The target is archaeal molybdopterin-guanine dinucleotide biosynthesis protein B, or possibly one domain of it: MKAISVVGPHKSGKTTLVTALVRALAEHGRVGTIKHMPGHPMDQGDTGRHFQVGASVVMGLGQACMRLCREWTLESALQDLEESGMDYAIVEGFKNSALPKIVLGGIKVTNAVRELNVSQLDEDTVKELAEMVMQMEDY

The starting design is a 68-residue minibinder: NNSYGYKIEAPVRYFYEVNGRPVISIVLIEASSYEQLMDLAIAEARELMEDYGVEDIEVEIDSRVRVL

The predicted pose of the binder on its target:
């Protein structure tokens, strides 16, 4: 499975690029994506309901999770996609990972293999990026 | 408030098609409750449907909860 990350600041066009790249690669194989939705502050809708779910479920599942849970990380998600028979994995974010990265918005990261702005995305550029992914070594 | 000290982490899997091919999206969602987890998972399903122009998406939420 070929795996690459798209990284950049908020509103740099990460989702636009990931969407275009998935469409292009889906013509050549099976594509999976990975995204992290980080914790957010309590909102007014959820704050009053954590007793109904968290207290009793957390205690019971806490013991079950210690025995049955996989570690929920980028690595475990990549393994899940590979076991599911994906040919390509496109990761949105995870800028501190060791994955090869397509960089938007000029941020500094390790293993940057391409840098561009979302304004440079056209059909030919997306095809070039998809071809680069197809030529990568397996993850 | 009893959400203090509780963080839920769950992978949510989305199954849909792009160009007639299966796509699997995994979103690692952090939430403070199951209700918030469900709301975030549904919102992300809607975003994926809009992003890819798909009308049908299957959502699989792992019921396992990890306290952080």
């Amino acid at each position: 499975m070929k795996a690459i990350s798209v990284v950049g600041p908020h509103k740099s066009g990460k989702t636009t690029l990931v969407t275009a790249l998935v469409r292009a690669l889906a013509e050549h194989g099976r594509v999976g994506t990975i995204k992290h939705m980080p914790g957010h502050p309590m909102d007014q809708g959820d704050t009053g309901r954590h007793f109904q779910v968290g207290a009793s479920v957390v205690m019971g599942l806490g013991q079950a999770c210690m025995r049955l849970c996989r570690e929920w990380t980028l690595e475990s998600a990549l393994q899940d996609l590979e076991e599911s028979g994906m040919d390509y994995a496109i990761v949105e974010g995870f800028k501190n990972s060791a994955l090869p990265k397509i960089v938007l918005g000029g941020i500094k990261v390790t293993n940057a293999v391409r840098e561009l702005n979302v304004s440079q995305l056209d059909e030919d550029t997306v095809k070039e990026l998809a071809e680069m992914v197809m030529q990568m070594e397996d993850y | 408030n009893n959400s203090y000290g509780y963080k839920i982490e769950a992978p949510v899997r989305y199954f849909y098609e792009v160009n007639g091919r299966p796509v699997i999206s995994i979103v690692l969602i952090e939430a403070s409750s199951y209700e918030q987890l469900m709301d975030l998972a549904i919102a992300e399903a809607r975003e994926l449907m809009e992003d890819y122009g798909v009308e049908d998406i299957e959502v699989e939420i792992d019921s396992r909860v990890r306290v952080l």

The site centres on the target strand from Val31 to Met37, which pairs backbone to backbone with the binder's second strand. Flanking it are two target helices, one bearing Val22, Arg23 and Ala26, the other Ala77, Asp80 and Leu81. All structures and binding effects here are computed, not measured. Each candidate is built on and compared with the incumbent, the best design so far.

## Candidate 1

Does the I26Y, E30H, R66N variant show enhanced affinity over the starting design?

No, predicted affinity is diminished. Binder Tyr26 keeps the isoleucine's contacts and also reaches target Ile34 and Trp72, while binder His30 still bonds to target His36. However, the binder shifts and its Arg13 loses a salt bridge to target Asp80, perhaps because the ring is too bulky. The starting design stays.

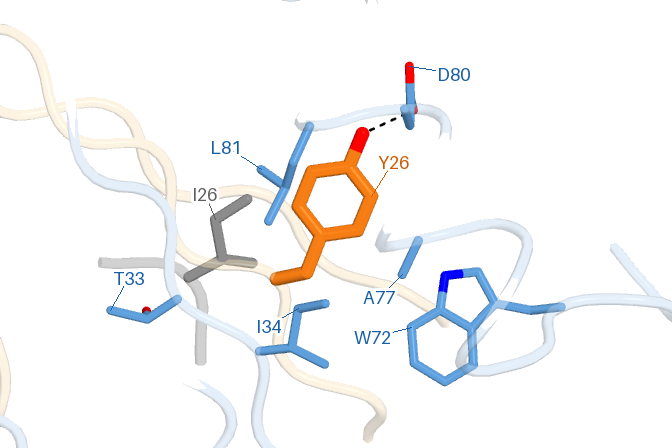
I26Y, with the old side chain gray, the new one orange, and target residues including Ile34, Trp72 and Asp80 blue. Dashes in these pictures mark polar contacts in a single prediction; some don't hold up in repeat predictions, and the text doesn't count them.

## Candidate 2

Is V27S with R66H a neutral change as far as binding goes?

Yes, it is modelled as neutral and is not kept. In the binder's second strand, Ser27 rests against target Met37 as the valine does. Binder position 66 gives up only a glancing contact with target Glu71.

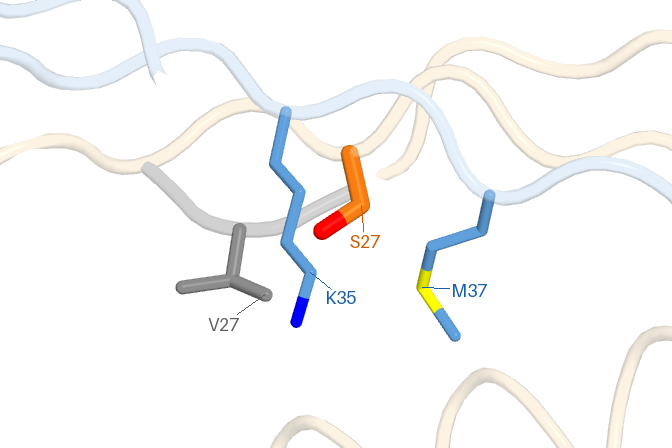
V27S beside target Lys35 and Met37.

## Candidate 3

True or false: N19Q with E30Q would boost the binder's affinity.

False; predicted affinity stays level, and the incumbent remains. Binder loop residue 19 trades a hydrogen bond to the backbone of target Arg23 for one to Glu27. Binder Gln30 loses the bond to target His36 but retains backbone pairing with Met37, which needs no charged side chain.

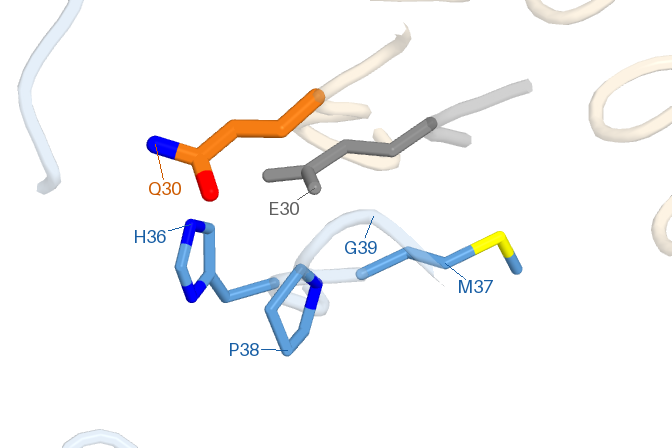
E30Q with target His36, Met37, Pro38 and Gly39.

## Candidate 4

Do S25D, L28E and V54I strengthen or weaken the complex?

They greatly weaken the predicted complex and are discarded. No reliable pose emerges, so the cause can only be inferred. In the incumbent, binder Ser25 hydrogen-bonds to target Thr33 and binder Leu28 lies against target His36. Two carboxylates on this strand may be costly to shield from water.

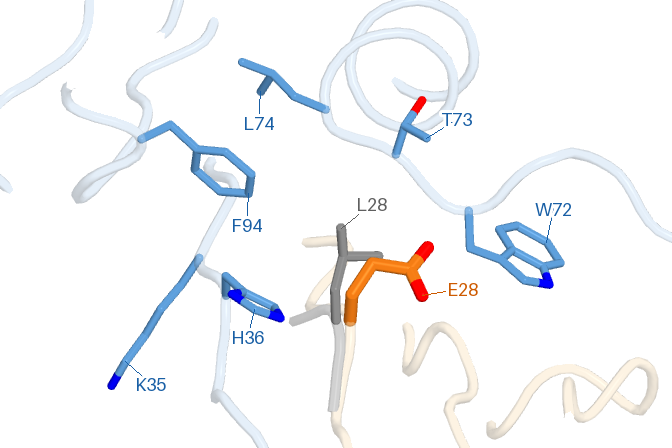
L28E laid onto the incumbent's pose, near target His36, Trp72 and Phe94.

## Candidate 5

What is the expected effect of N2R, I26R and Q36Y on binding?

They are expected to diminish it sharply, and none is kept. The binder can no longer be placed with confidence. Its positions 2 and 36 have little contact to lose, whereas Ile26 nestles against target Ala77, Asp80 and Leu81. A long, charged arginine probably fits poorly there, despite the nearby aspartate.

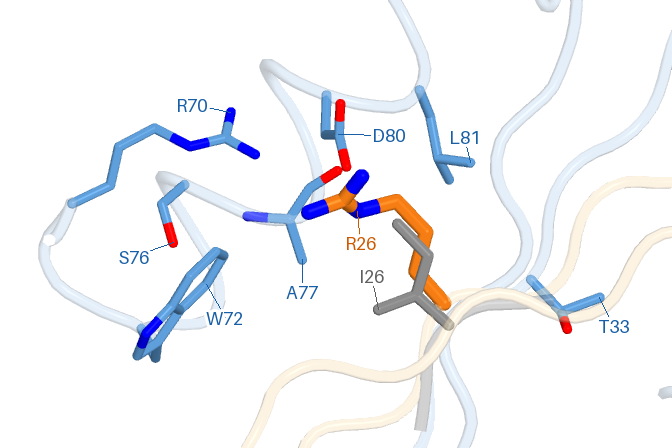
I26R laid onto the incumbent's pose, among target Ala77, Asp80 and Leu81.

## Candidate 6

Does the R21T, L28I variant show enhanced affinity over the incumbent?

Yes, predicted affinity is enhanced, and both substitutions carry forward. Binder Thr21 preserves the hydrogen bond to the backbone of target Ala26 and adds packing against Arg30. Binder Ile28 keeps the leucine's contacts, and binder Glu9 gains a bond to target His36. Both new residues are beta-branched, which suits a strand, and removing a positive charge near target Arg30 may help, but their contributions cannot be separated.

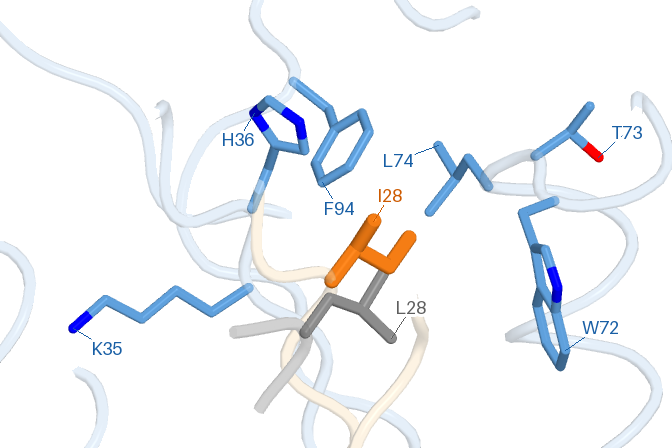
L28I near target Lys35, His36 and Trp72.

## Candidate 7

Is G5P with E30Q a neutral change for binding?

Yes, the prediction is neutral, so the incumbent stands. Binder loop position 5 has no lasting target contact as either residue. Binder Gln30 again gives up the bond to target His36 while staying paired with Met37, suggesting that the His36 bond is dispensable.

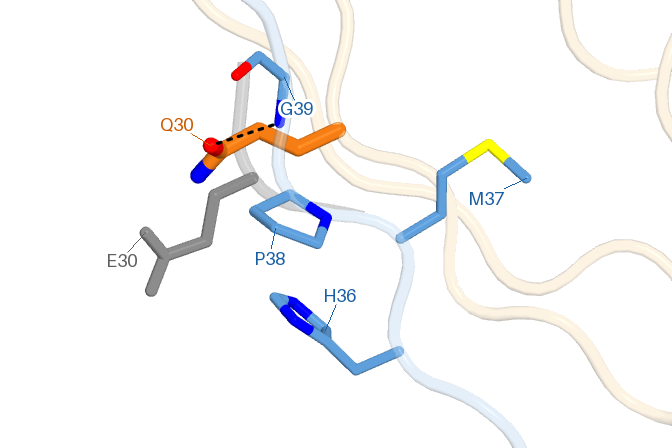
E30Q alongside target His36 through Gly39.

## Candidate 8

True or false: Y34E with M38Q would boost affinity for the target.

True, computed affinity goes up, making this the incumbent. Both positions lie in the binder's helix. Met38's packing against target Phe51 and Met59 disappears, and binder Arg46 meets Phe51 instead as the pose adjusts. Neither new side chain steadily touches the target, so the contacts do not readily explain the gain.

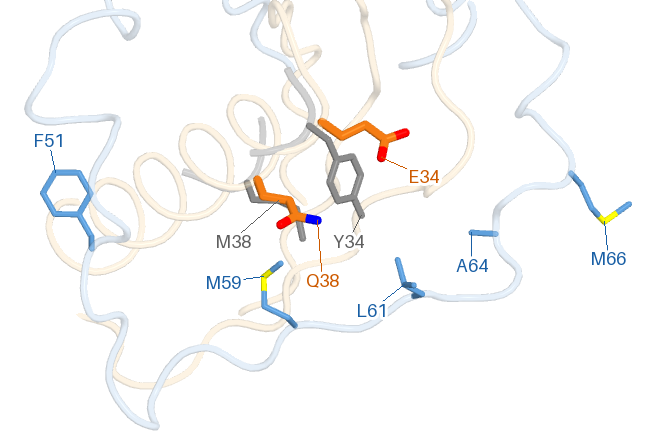
Y34E and M38Q with target Phe51, Met59 and Leu61.

## Candidate 9

Do P11F and I24Q strengthen or weaken the complex?

They weaken it in the model and are dropped. Binder Phe11 extends from target Trp72 to Ser76 and Ala77, but binder Gln24 loses the isoleucine's packing against target Met86, and binder Glu9 lets go of target His36. A polar amide may suit the greasy Leu81 and Met86 patch poorly, though the phenylalanine could share the blame.

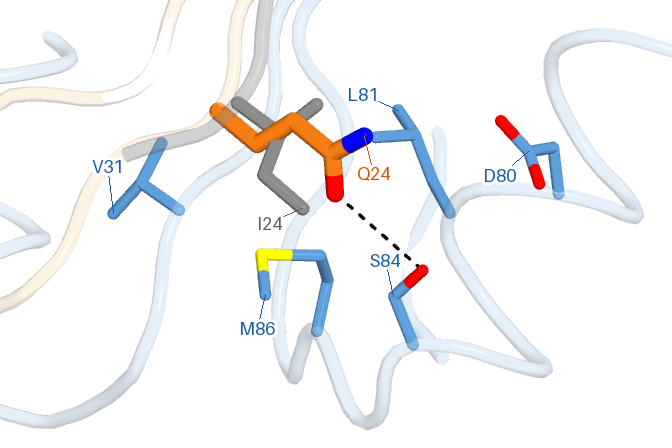
I24Q facing target Val31, Leu81 and Met86.

## Candidate 10

In brief, what should P22E, M49K and D56K do to binding?

They are expected to enhance it, and all three are adopted. Binder Pro22 only grazes the target, whereas Glu22 bonds backbone to backbone with target Val31 and lies against Arg30 and Met86. Proline lacks an amide hydrogen, so replacing it plausibly extends the strand pairing.

Binder Glu9, Ala10 and Glu34 also engage target Arg70, the last through a salt bridge, while binder Arg46 leaves target Phe51. Neither lysine makes steady contact, though either could act indirectly.

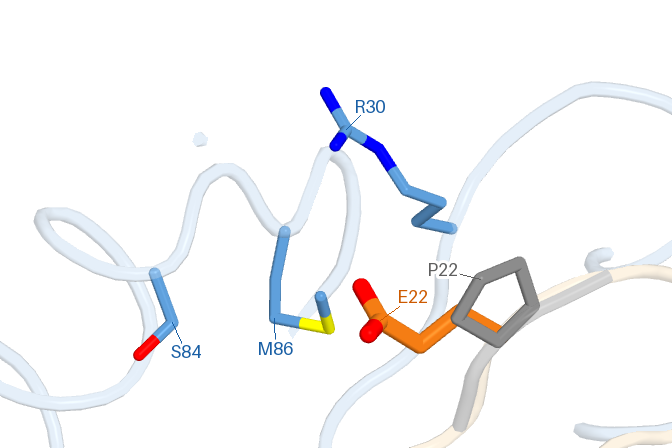
P22E near target Arg30, Ser84 and Met86, with the old binder laid onto the new pose.

## Candidate 11

Does the Y4F, I29V variant bind more tightly than the incumbent?

No, predicted affinity is comparable, and it is set aside. Binder Tyr4, in the N-terminal loop, touches target Gly60 and Met66; Phe4 keeps Met66 and exchanges Gly60 for Val58, Ala64 and Cys65. Binder Val29 still meets target Met37. Both conservative substitutions preserve nonpolar packing.

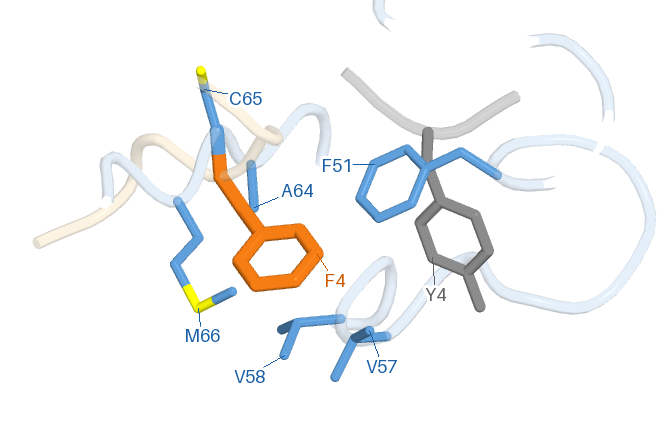
Y4F near target Val58, Ala64 and Met66, with the old binder laid onto the new pose.

## Candidate 12

Is K7P with E30Q neutral as far as binding goes?

Yes, it is computed to be neutral, and neither is kept. Binder Pro7 loses the lysine's backbone bonds to target Met66 and Leu68, and binder Gln30 loses bonds to target His36 and Gly39. Backbone bonds to target Arg70 and Val31 also go. Removing a positive charge beside target Arg67 may compensate, but the contacts do not fully explain this tolerance.

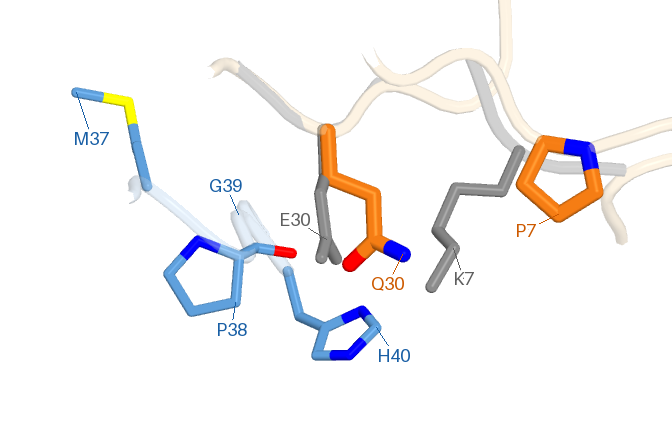
E30Q and K7P with target Met37 through His40, the old binder laid onto the new pose.

## Candidate 13

True or false: E22Y with E44D would raise affinity.

False; predicted affinity goes down, and the incumbent holds. Binder Tyr22 merely brushes target Arg30, Val31 and Met86, all of which the glutamate engages. In the binder's helix, Asp44 still touches target Met37 but loses the salt bridge to Lys35, probably because aspartate is one carbon shorter. Either loss could matter.

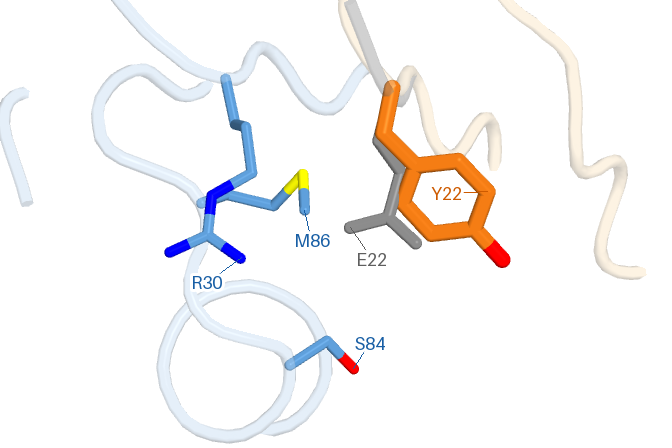
E22Y beside target Arg30, Ser84 and Met86.

## Candidate 14

Do Y4M and I24Y strengthen or weaken the complex?

They are predicted to do neither and are not retained. Binder Tyr24 keeps the isoleucine's packing against target Leu81 and Met86, reaches Ser84 and hydrogen-bonds to Asp80. Binder Met4 loses the tyrosine's contacts, and binder Glu22 leaves target Met86, so gains and losses may cancel. Unlike glutamine, the ring at 24 appears to preserve the nonpolar coverage.

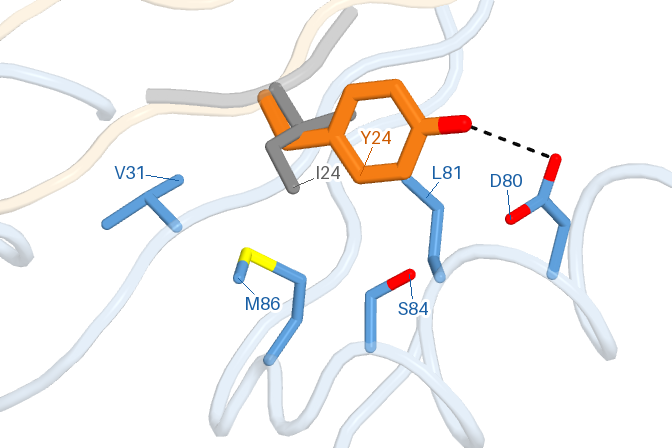
I24Y among target Asp80, Leu81, Ser84 and Met86.

## Candidate 15

What effect on binding is expected from G5A and L37A?

Binding is expected to diminish, so both are rejected. In the incumbent, binder Gly5 now pairs with the backbone of target Met66; alanine does not. Binder Glu9 also loses its hold on target Arg70 and Trp72. The loop may need glycine's flexibility in this pose, or trimming binder Leu37, which only skims the target, may disturb packing around its helix.

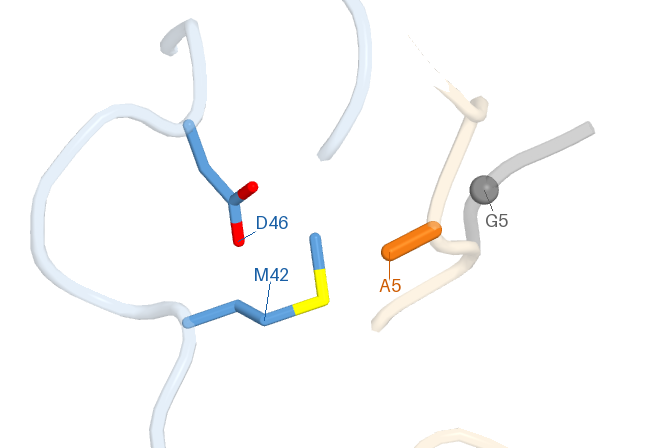
G5A with target Met42 and Asp46, the old binder laid onto the new pose.

## Candidate 16

Does the S25N, D51E variant show enhanced affinity over the incumbent?

No, predicted affinity is greatly diminished, and it is discarded. Binder Asn25 still hydrogen-bonds to target Thr33 and now presses against it, while Glu51 in the binder's helix adds a bond to target Thr19. These contacts do not explain the drop, although crowding at position 25 would fit the earlier result with aspartate.

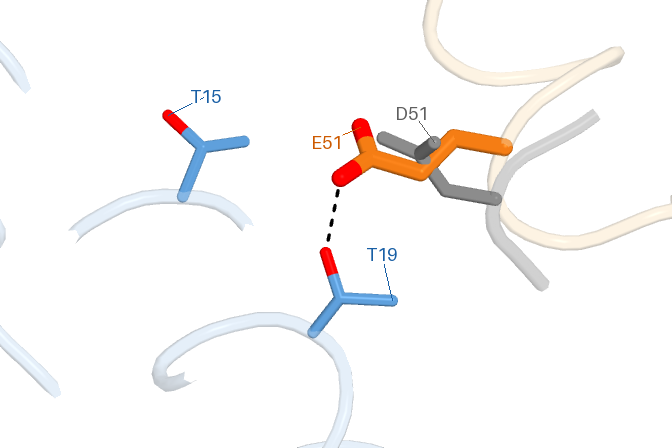
D51E beside target Thr15 and Thr19.

## Candidate 17

Is S3G with I8V a neutral change?

Yes, modelled binding is about the same, and the incumbent stays. Binder position 3 has no stable target contact before or after. In the binder's first strand, Val8 is a carbon smaller than isoleucine but still reaches target Leu68.

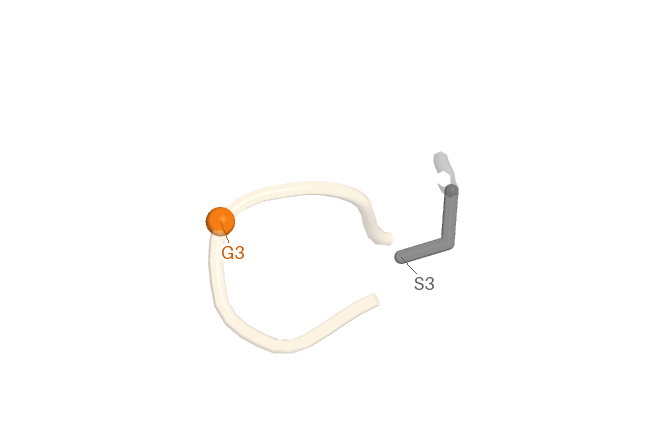
S3G with the old binder laid onto the new pose and no target residue close enough to draw.

## Candidate 18

True or false: Y4L with S25L would boost the binder's affinity.

False; predicted affinity falls steeply, and both are dropped. There is no trustworthy pose to inspect. Leucine cannot supply binder Ser25's side-chain hydrogen bond to target Thr33, and it needs more room. Since other replacements at binder position 4 are tolerated, position 25 is the likelier cause, though it is never changed alone.

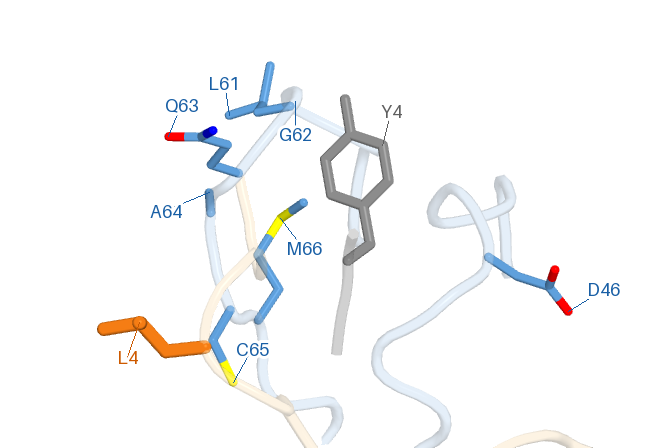
Y4L laid onto the incumbent's pose, near target Leu61, Ala64 and Met66.

## Candidate 19

Do E9D, V27L and E30S strengthen or weaken the complex?

They weaken the modelled complex severely and are not adopted. Binder Glu9 bonds to target His36 and Trp72 and pairs with the backbone of Leu68 and Arg70; Asp9 does none of this. Binder Ser30 retains only its pairing with target Met37, and binder Glu22 loses contacts too, although Leu27 adds packing against target Lys35. Shortening both glutamates plausibly loosens the interface around target His36.

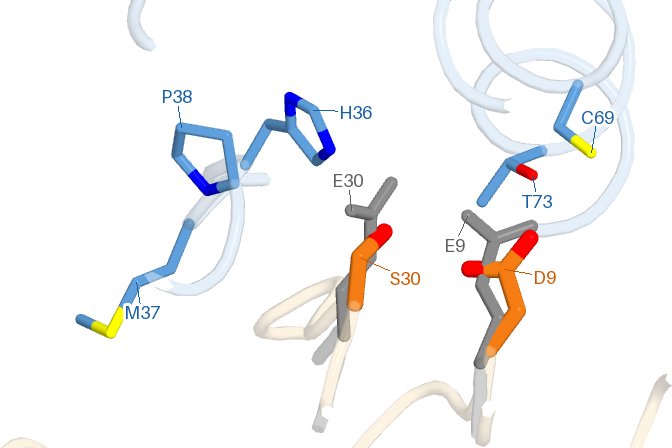
E9D and E30S near target His36, Met37 and Cys69, with the old binder laid onto the new pose.

## What does this target want from a binder?

The best design is candidate 10, predicted to bind far better than the start. It carries R21T, P22E, L28I, Y34E, M38Q, M49K and D56K: NNSYGYKIEAPVRYFYEVNGTEVISIVIIEASSEEQLQDLAIAEARELKEDYGVEKIEVEIDSRVRVL

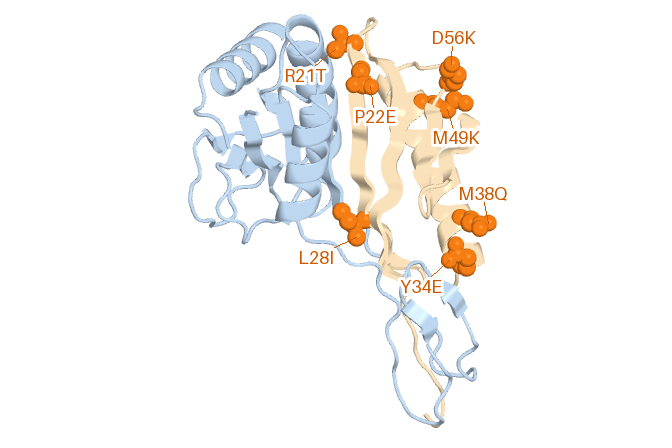
The final complex, with the target pale blue, the binder pale orange and the side chains that differ from the start as orange spheres.

The predictions favor a binder strand, residues 22 to 30, paired along target Val31 to Gly39. Because substitutions come in groups, individual preferences remain inferences. The favored strand has threonine at 21 and glutamate at 22 beside target Arg30, a substantial nonpolar surface at 24 for target Leu81 and Met86, a small serine at 25 for target Thr33, and isoleucines at 26 and 28. Binder positions 27 and 29 tolerate smaller residues, and 30 accepts glutamine.

The predictions also favor a second stretch of pairing with target Met66 to Arg70, with binder Gly5 and a full-length Glu9. Salt bridges join binder Arg13, Glu34 and Glu44 to target Asp80, Arg70 and Lys35, respectively.

They argue most strongly against enlarging binder Ser25, putting charge at 26 or 28, and shortening Glu9 and Glu30 together. Tyrosine at 22 or 26, glutamine at 24, aspartate at 44 and alanines at 5 and 37 also accompany weaker predicted binding. Extra contacts alone are no guarantee of a better design.